Designing a minibinder against 6,7-dimethyl-8-ribityllumazine synthase

The target was 6,7-dimethyl-8-ribityllumazine synthase from Verrucomicrobiota.

Target sequence: MSTAIPSRPRQIGARRSFAIVASEYNSEYVSGLVDHARRELEAISPSFNISTYEVPGAFEIPLIVQEVASRGNVDAIIALGVIIEGETQHAALIAKTVTHSLQQVSLAQRLPVIHEVLLVKNEEQARARCLDEEINRGTEAARCAARMVQTMSTLRNVR

Starting binder sequence: DNPNEEKYYVAFLDALLEDGRVKDVRVGTLIEAYSEADARAKFEKIRDKVIKDIENNVDAKVKTYTVRIKKSDLN

This is the structural model for those sequences.
Amino acid sequence: MSTAIPSRPRQIGARRSFAIVASEYNSEYVSGLVDHARRELEAISPSFNISTYEVPGAFEIPLIVQEVASRGNVDAIIALGVIIEGETQHAALIAKTVTHSLQQVSLAQRLPVIHEVLLVKNEEQARARCLDEEINRGTEAARCAARMVQTMSTLRNVR
Amino acid sequence: DNPNEEKYYVAFLDALLEDGRVKDVRVGTLIEAYSEADARAKFEKIRDKVIKDIENNVDAKVKTYTVRIKKSDLN
Repeated sequence: MSTAIPSRPRQIGARRSFAIVASEYNSEYVSGLVDHARRELEAISPSFNISTYEVPGAFEIPLIVQEVASRGNVDAIIALGVIIEGETQHAALIAKTVTHSLQQVSLAQRLPVIHEVLLVKNEEQARARCLDEEINRGTEAARCAARMVQTMSTLRNVR
Repeated sequence: DNPNEEKYYVAFLDALLEDGRVKDVRVGTLIEAYSEADARAKFEKIRDKVIKDIENNVDAKVKTYTVRIKKSDLN
């Protein structure tokens, strides 16, 4: 193989910190998203640090994302949740509100916020997006987060 | 492969925090070592610092933790 990374004492500056903010509601599906996101971040780099925060439901996610972002000690935040239509007559409103708020936090804090708070039609869709081993929204979220951290680092001339 | 050559290992520390704002934290530490046992011994020397850094970073106390040693894909 080509030139490998030389000595281990060079973890400084290459370490990345990610926060996962996950809703407890629909926990079977959200735990699938979290598990896959954690596995993928670990596989992308052993140097990634991952903190996981839990909130009661999707509506509570943006406030905790804002609090974590304002502390300035993570490189990206991954928001994970599942809203199933029919569980509440407010599902679409919650999804729109969460989406808008997460974007506002990301722009205000100049920090990547990866949005995978899913609005799904039924449990079949939830399983397909959250539990599938081949195609999983948690895995996609991890890859997007890692890419955005690298993009931001490059734009800022930071390692 | 070569037993006379150090290889890259990762020590994954998975911490559960006392009840509060954060549930858990995972950190990975890259270690050059001759074996998994060697990597574990080397990590033990810095483990308390790793735990303290976690606690300071999230402002919470570690309740319990586990350590996994894995050979890195960097070899």

All structures and binding outcomes described here were predicted by computation, not measured.

The first variant carried V25I, L30K and I31M. In the starting design, which served as the template, the binder's Val25 lay against target Ser51, Leu30 grazed target Gln11, and Ile31 had no consistent partner. The predicted verdict was greatly reduced binding. No reliable bound structure emerged, so the loss could not be traced to any one mutation.

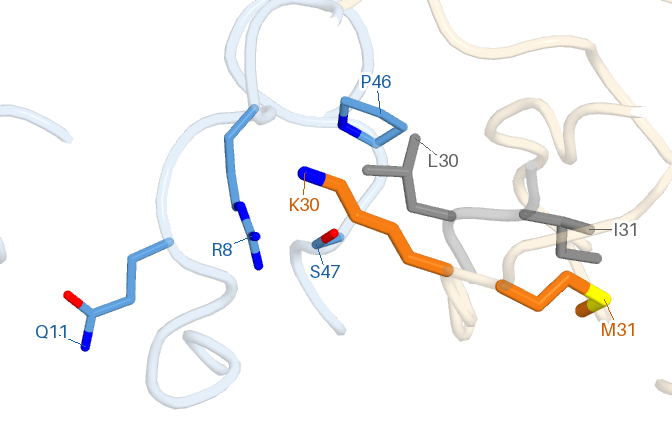
L30K and I31M near target Gln11, Pro46 and Ser47, with old side chains in gray, new ones in orange and target residues in blue. The close-ups each come from a single predicted structure, whose polar contacts are dashed; the text counts only contacts that most of the models share.

The next variant combined V22F, D24E and N57E. Binder Val22 rested on target Tyr53, Asp24 formed a salt bridge with target Arg38 and hydrogen bonds with Thr52, and the backbone of Asn57 bonded to target Asn73. This binder was predicted to bind far more weakly than the template, and its placement was uncertain. Glutamate keeps the charge of aspartate, but its extra length may have misaligned the bonds at position 24.

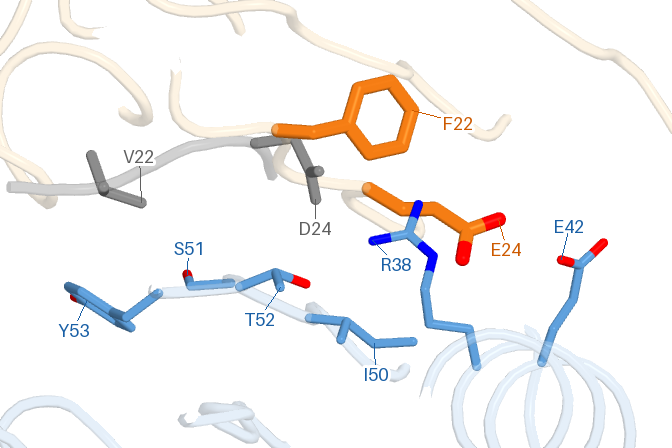
D24E and V22F, overlaid on the template's pose, near target Arg38, Thr52 and Tyr53.

R26Y, G28S and L74V were tested together. Binder Arg26 paired with target Glu42 and shared a backbone hydrogen bond with Ile50, Gly28 skimmed target residues Pro46 to Asn49, and Leu74 made no lasting contact. In modelled binding, the variant fell far short of the template and found no convincing pose. One possible cause was crowding, since serine adds a side chain where glycine lets two backbones approach closely.

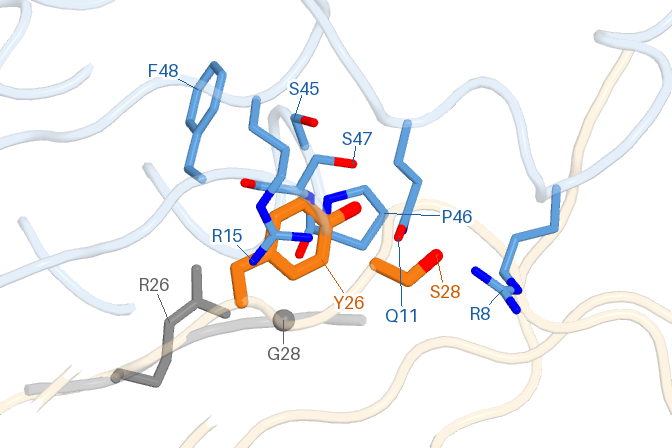
R26Y and G28S, overlaid on the template's pose, near target Arg15, Pro46 and Phe48.

Another variant paired L30Y with N57D, replacing the leucine that brushed target Gln11 and the asparagine whose backbone bonded to target Asn73. There was reason to expect much stronger binding, and this variant became the template. The binder shifted on the target, and Tyr30 settled against target Ile12 and Pro46, while Asp57 kept the backbone bond. Covering that nonpolar patch plausibly helped, although the two mutations were not tested separately.

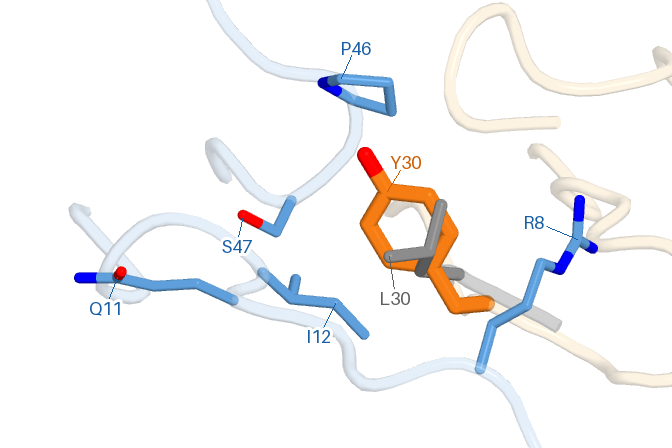
L30Y near target Gln11, Ile12 and Pro46.

D14L, R26Y and Y30L followed. In the new template, binder Asp14 only just reached target Arg38, and Tyr30 covered target Ile12 and Pro46. Arg26 lay against target Glu42 and Ile50, with a salt bridge to the former and hydrogen bonds to the backbones of Phe48 and Ile50. Relative to the template, this variant probably bound far better, and all three mutations were carried forward.

Tyr26 hydrogen-bonded to target Glu42, packed against Phe48 and Ile50, and kept the backbone bond to Ile50. Leu30 still covered target Ile12 and Pro46 and added a backbone bond to Ser47, while Leu14 remained marginal. Binder Gly28 gained a backbone bond with target Phe48, Phe12 moved from target Pro46 to Phe48, and Leu74 met Pro46 as Val10 drew away. Tyrosine may have suited this mixed surface by offering both a ring and a hydroxyl, with the new backbone bonds extending the pairing of binder and target strands. Its earlier showing alongside G28S and L74V suggested that its value depended on the rest of the sequence.

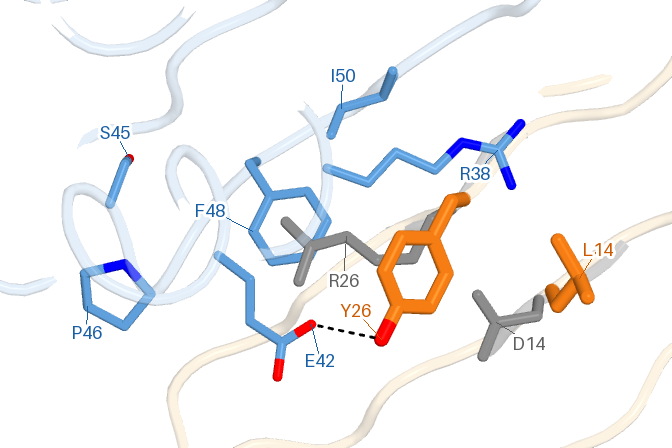
R26Y and D14L near target Arg38, Glu42, Phe48 and Ile50.

The next mutations were F12I, R21D and K23R. Binder Phe12 lay on target Glu42 and Phe48, and Arg21 sat near the similarly charged target Arg71. Lys23 packed against target Thr52 and Glu54, with a backbone bond to the first and a salt bridge to the second. With these mutations applied, predicted binding was reduced. Ile12 and Arg23 kept their predecessors' partners, Asp21 met target Tyr53, and binder Tyr26 and Lys70 gained contacts with target Arg38 and Glu42, respectively. However, Arg23 brought its positive charge close to target Arg38. That repulsion, or the smaller side chain at position 12, may have outweighed the gains.

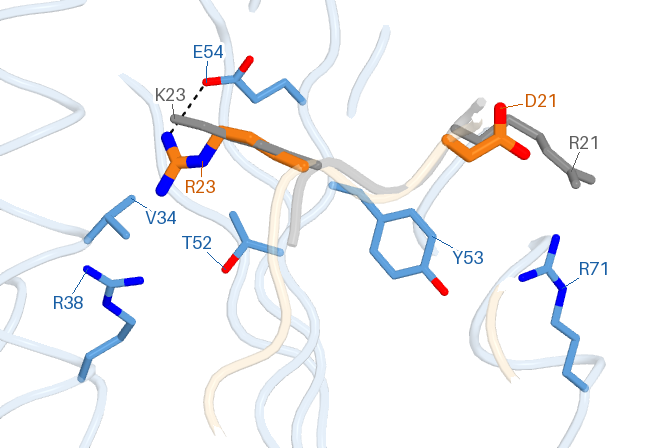
K23R and R21D near target Arg38, Glu54 and Arg71.

F12Y and Y26R altered the two binder rings that touched target Glu42 and Phe48. The computed verdict was sharply reduced binding, with no dependable model of the complex. Arginine had served at position 26 in earlier templates, but it may have been unable to replace the ring's packing on target Phe48. The added hydroxyl at position 12 could also have contributed.

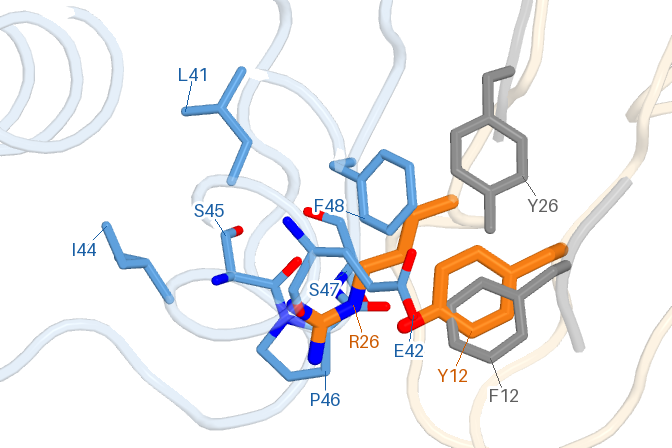
Y26R and F12Y, overlaid on the template's pose, near target Glu42 and Phe48.

A further variant carried F12N, G28S and L30D. Binder Phe12 contacted target Glu42 and Phe48, the backbone of Gly28 bonded to target Arg15 and Phe48, and Leu30 engaged target Ile12, Pro46 and Ser47. This binder was expected to bind much more weakly than the template, and it could not be placed with confidence. Polar groups are costly to bury against nonpolar surfaces, which may have counted against Asn12 and Asp30.

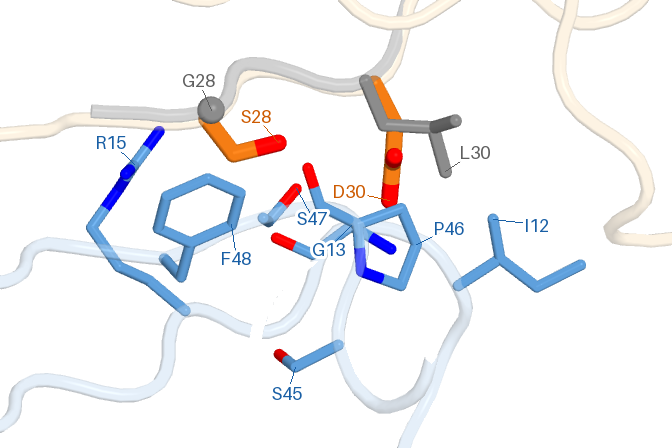
L30D and G28S, overlaid on the template's pose, near target Ile12, Arg15, Pro46 and Phe48.

D24P and R68M replaced the binder aspartate that engaged target Arg38 and Thr52 and the arginine that paired with target Glu42. The variant's predicted binding lagged far behind the template's, and no pose was credible. Neither new residue could form a salt bridge, and proline, which lacks a backbone NH, may also have disrupted the strand pairing.

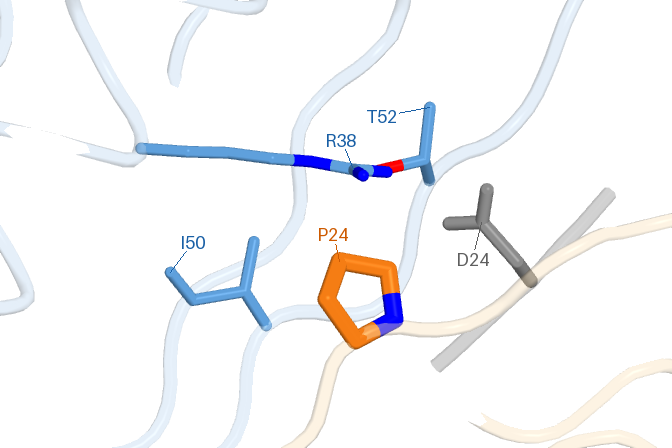
D24P, overlaid on the template's pose, near target Arg38 and Thr52.

K23R and Y26M changed the binder lysine beside target Thr52 and Glu54 and the tyrosine spanning target Glu42, Phe48 and Ile50. There was reason to expect far weaker binding, and the bound arrangement was unresolved. K23R had appeared in a milder setback, so suspicion fell more on methionine, which offers neither ring nor hydroxyl.

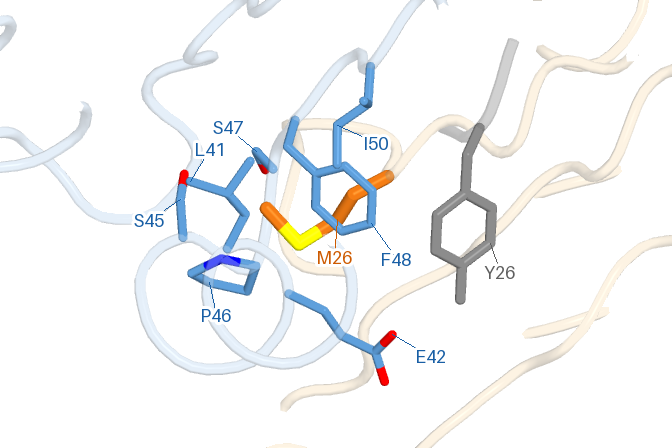
Y26M, overlaid on the template's pose, near target Glu42, Phe48 and Ile50.

L30M was then combined with R68I. Binder Leu30 covered target Ile12 and Pro46, and Arg68 formed a salt bridge with target Glu42. Relative to the template, the variant probably bound much worse, and it yielded no trustworthy structure. Because methionine keeps position 30 nonpolar, the missing charge at position 68 was a plausible, though unproven, cause.

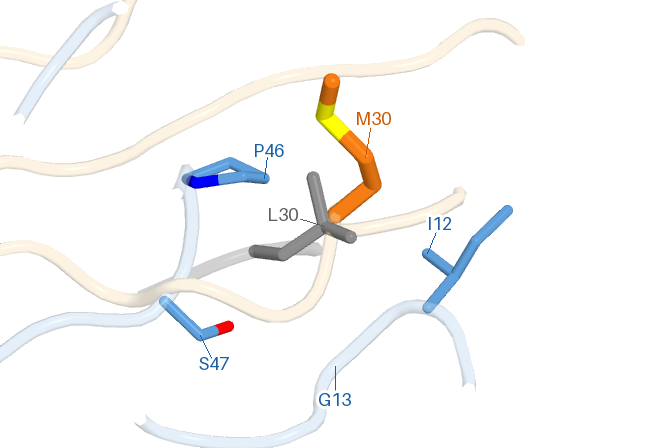
L30M, overlaid on the template's pose, near target Ile12 and Pro46.

K23L and L30A replaced the binder lysine paired with target Glu54 and the leucine resting on target Ile12 and Pro46. With both applied, binding was presumably much reduced, and the model settled on no clear pose. Leucine cannot make the salt bridge, and alanine was perhaps too short to cover the nonpolar patch.

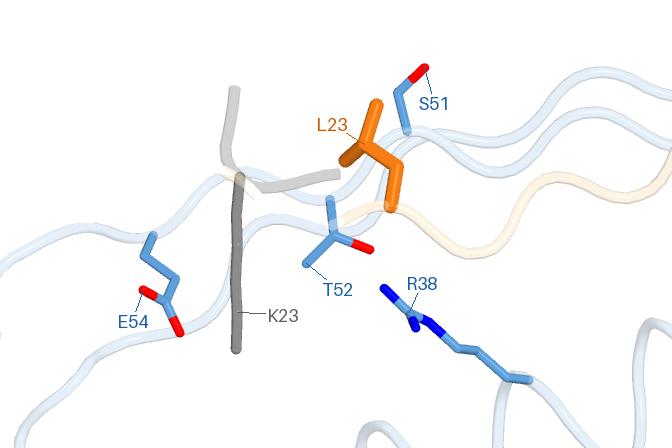
K23L, overlaid on the template's pose, near target Thr52 and Glu54.

The next variant carried V10W, D24W and V27Y. Binder Val10 lightly touched target Pro46, Asp24 engaged target Arg38 and Thr52, and Val27 lay against target Asn49. The predicted verdict was a large loss of binding, with no well-defined complex. The bulky rings may have crowded the interface, and Trp24 could not supply the charge that had paired with target Arg38.

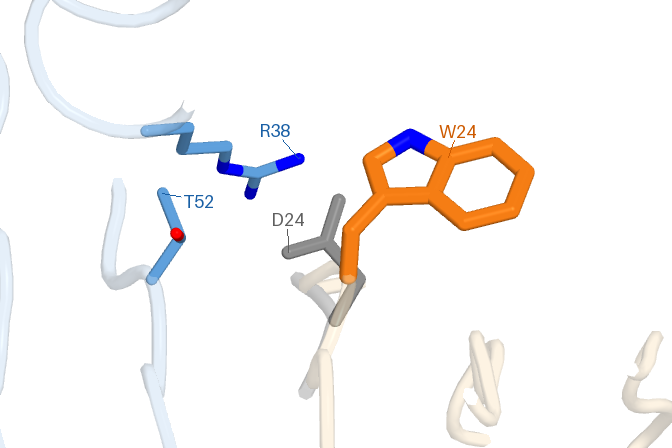
D24W, overlaid on the template's pose, near target Arg38 and Thr52.

Y8L, F12Y and V27I were evaluated together. Binder Tyr8 rested on target Ile12, binder Phe12 on target Glu42 and Phe48, and Val27 on target Asn49. This binder was predicted to bind far more weakly than the template. Leu8 only grazed target Arg10, Tyr12 exchanged target Phe48 for Pro46, and Ile27 stayed on Asn49. Binder Val10 and Tyr26 picked up target Pro46 and Arg38, respectively, but both Tyr26 and Gly28 lost their hold on target Phe48. The retreat from Phe48 offered a likely explanation.

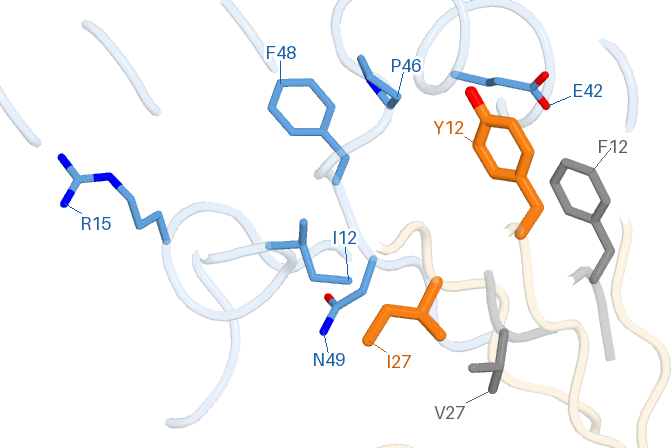
V27I and F12Y near target Glu42, Pro46, Phe48 and Asn49.

K23N and V27A shortened the binder side chains that met target Glu54 and Asn49, respectively. The variant's modelled binding was far below the template's, and its position on the target was indeterminate. Asparagine lacks lysine's charge and reach, while alanine offers less packing and favors a strand less than valine does, so either could have been responsible.

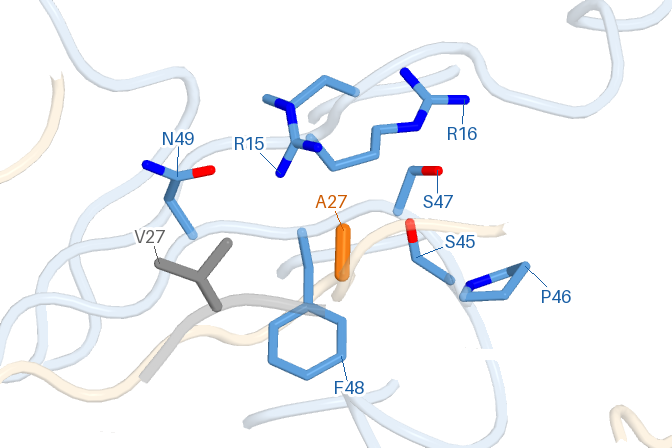
V27A, overlaid on the template's pose, near target Arg15 and Asn49.

Y8M and R21T replaced the binder tyrosine on target Ile12 and the arginine near target Arg71. There was reason to expect weaker binding. Met8 made no consistent contact, and Thr21 merely brushed target Tyr53 and Glu54. Once again, removing the apparent repulsion at position 21 brought no net benefit, perhaps because packing on target Ile12 was lost at the same time.

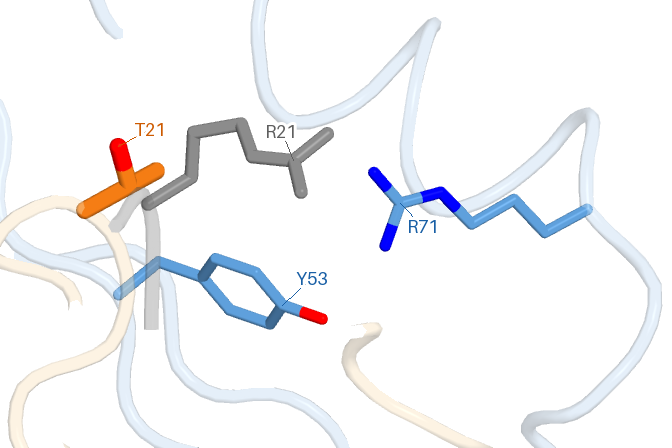
R21T near target Tyr53 and Arg71.

Y8A, F12M and Y26R replaced three binder rings: Tyr8 on target Ile12, and Phe12 and Tyr26 on target Glu42 and Phe48. Relative to the template, this variant probably bound far worse. Ala8 and Met12 had no stable partners. Arg26 formed a salt bridge with target Glu42 and bonded to the target backbone, and Val10 regained target Pro46. However, binder Gly28 lost its bond to target Phe48, Leu30 left Pro46, and Arg68 lost Glu42. The new polar contacts apparently could not make up for the lost packing and strand pairing.

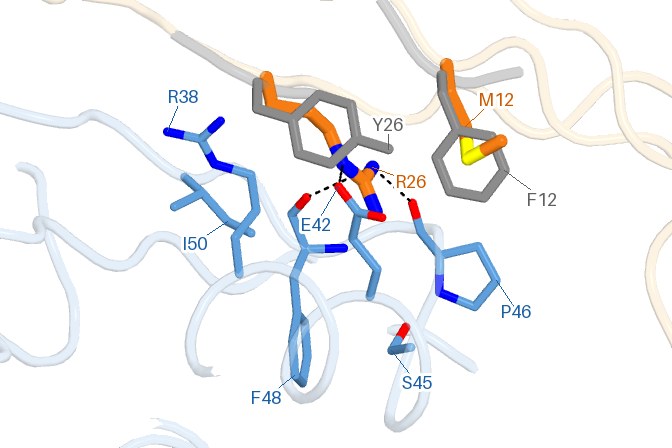
Y26R and F12M near target Glu42, Phe48 and Ile50.

The best design overall differed from the start by D14L, R26Y and N57D, position 30 having returned to leucine. It was predicted to bind far better than the starting design, with a confidently modelled interface.

Final binder sequence: DNPNEEKYYVAFLLALLEDGRVKDVYVGTLIEAYSEADARAKFEKIRDKVIKDIENDVDAKVKTYTVRIKKSDLN

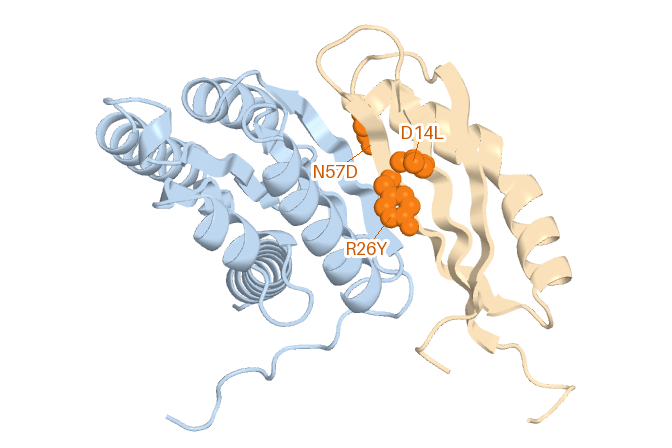
The final complex, with the target in pale blue, the binder in pale orange and the side chains that differ from the start as orange spheres.

The predictions favored a binder strand running alongside the target's, with backbone bonds from binder positions 23 and 24 to Thr52, 26 to Ile50, and 28 to Phe48. Along that strand they favored lysine at 23 for target Glu54, aspartate at 24 for target Arg38 and Thr52, compact valines at 25 and 27, and glycine at 28. Target Glu42 and Phe48 were best served by Phe12 and Tyr26, with Arg68 supplying a positive charge for Glu42. The target's nonpolar Ile12 and Pro46 were covered by binder Tyr8, Leu30 and Leu74. Leu14 and Asp57 belonged to the best design, but their contacts did not explain what they added.

The predictions disfavored variants that gave up those salt bridges, put proline or extra bulk in the pairing strand, made position 30 small or charged, or loosened the packing around target Phe48. Because every variant combined mutations, these preferences were inferences from groups of changes rather than tests of single residues.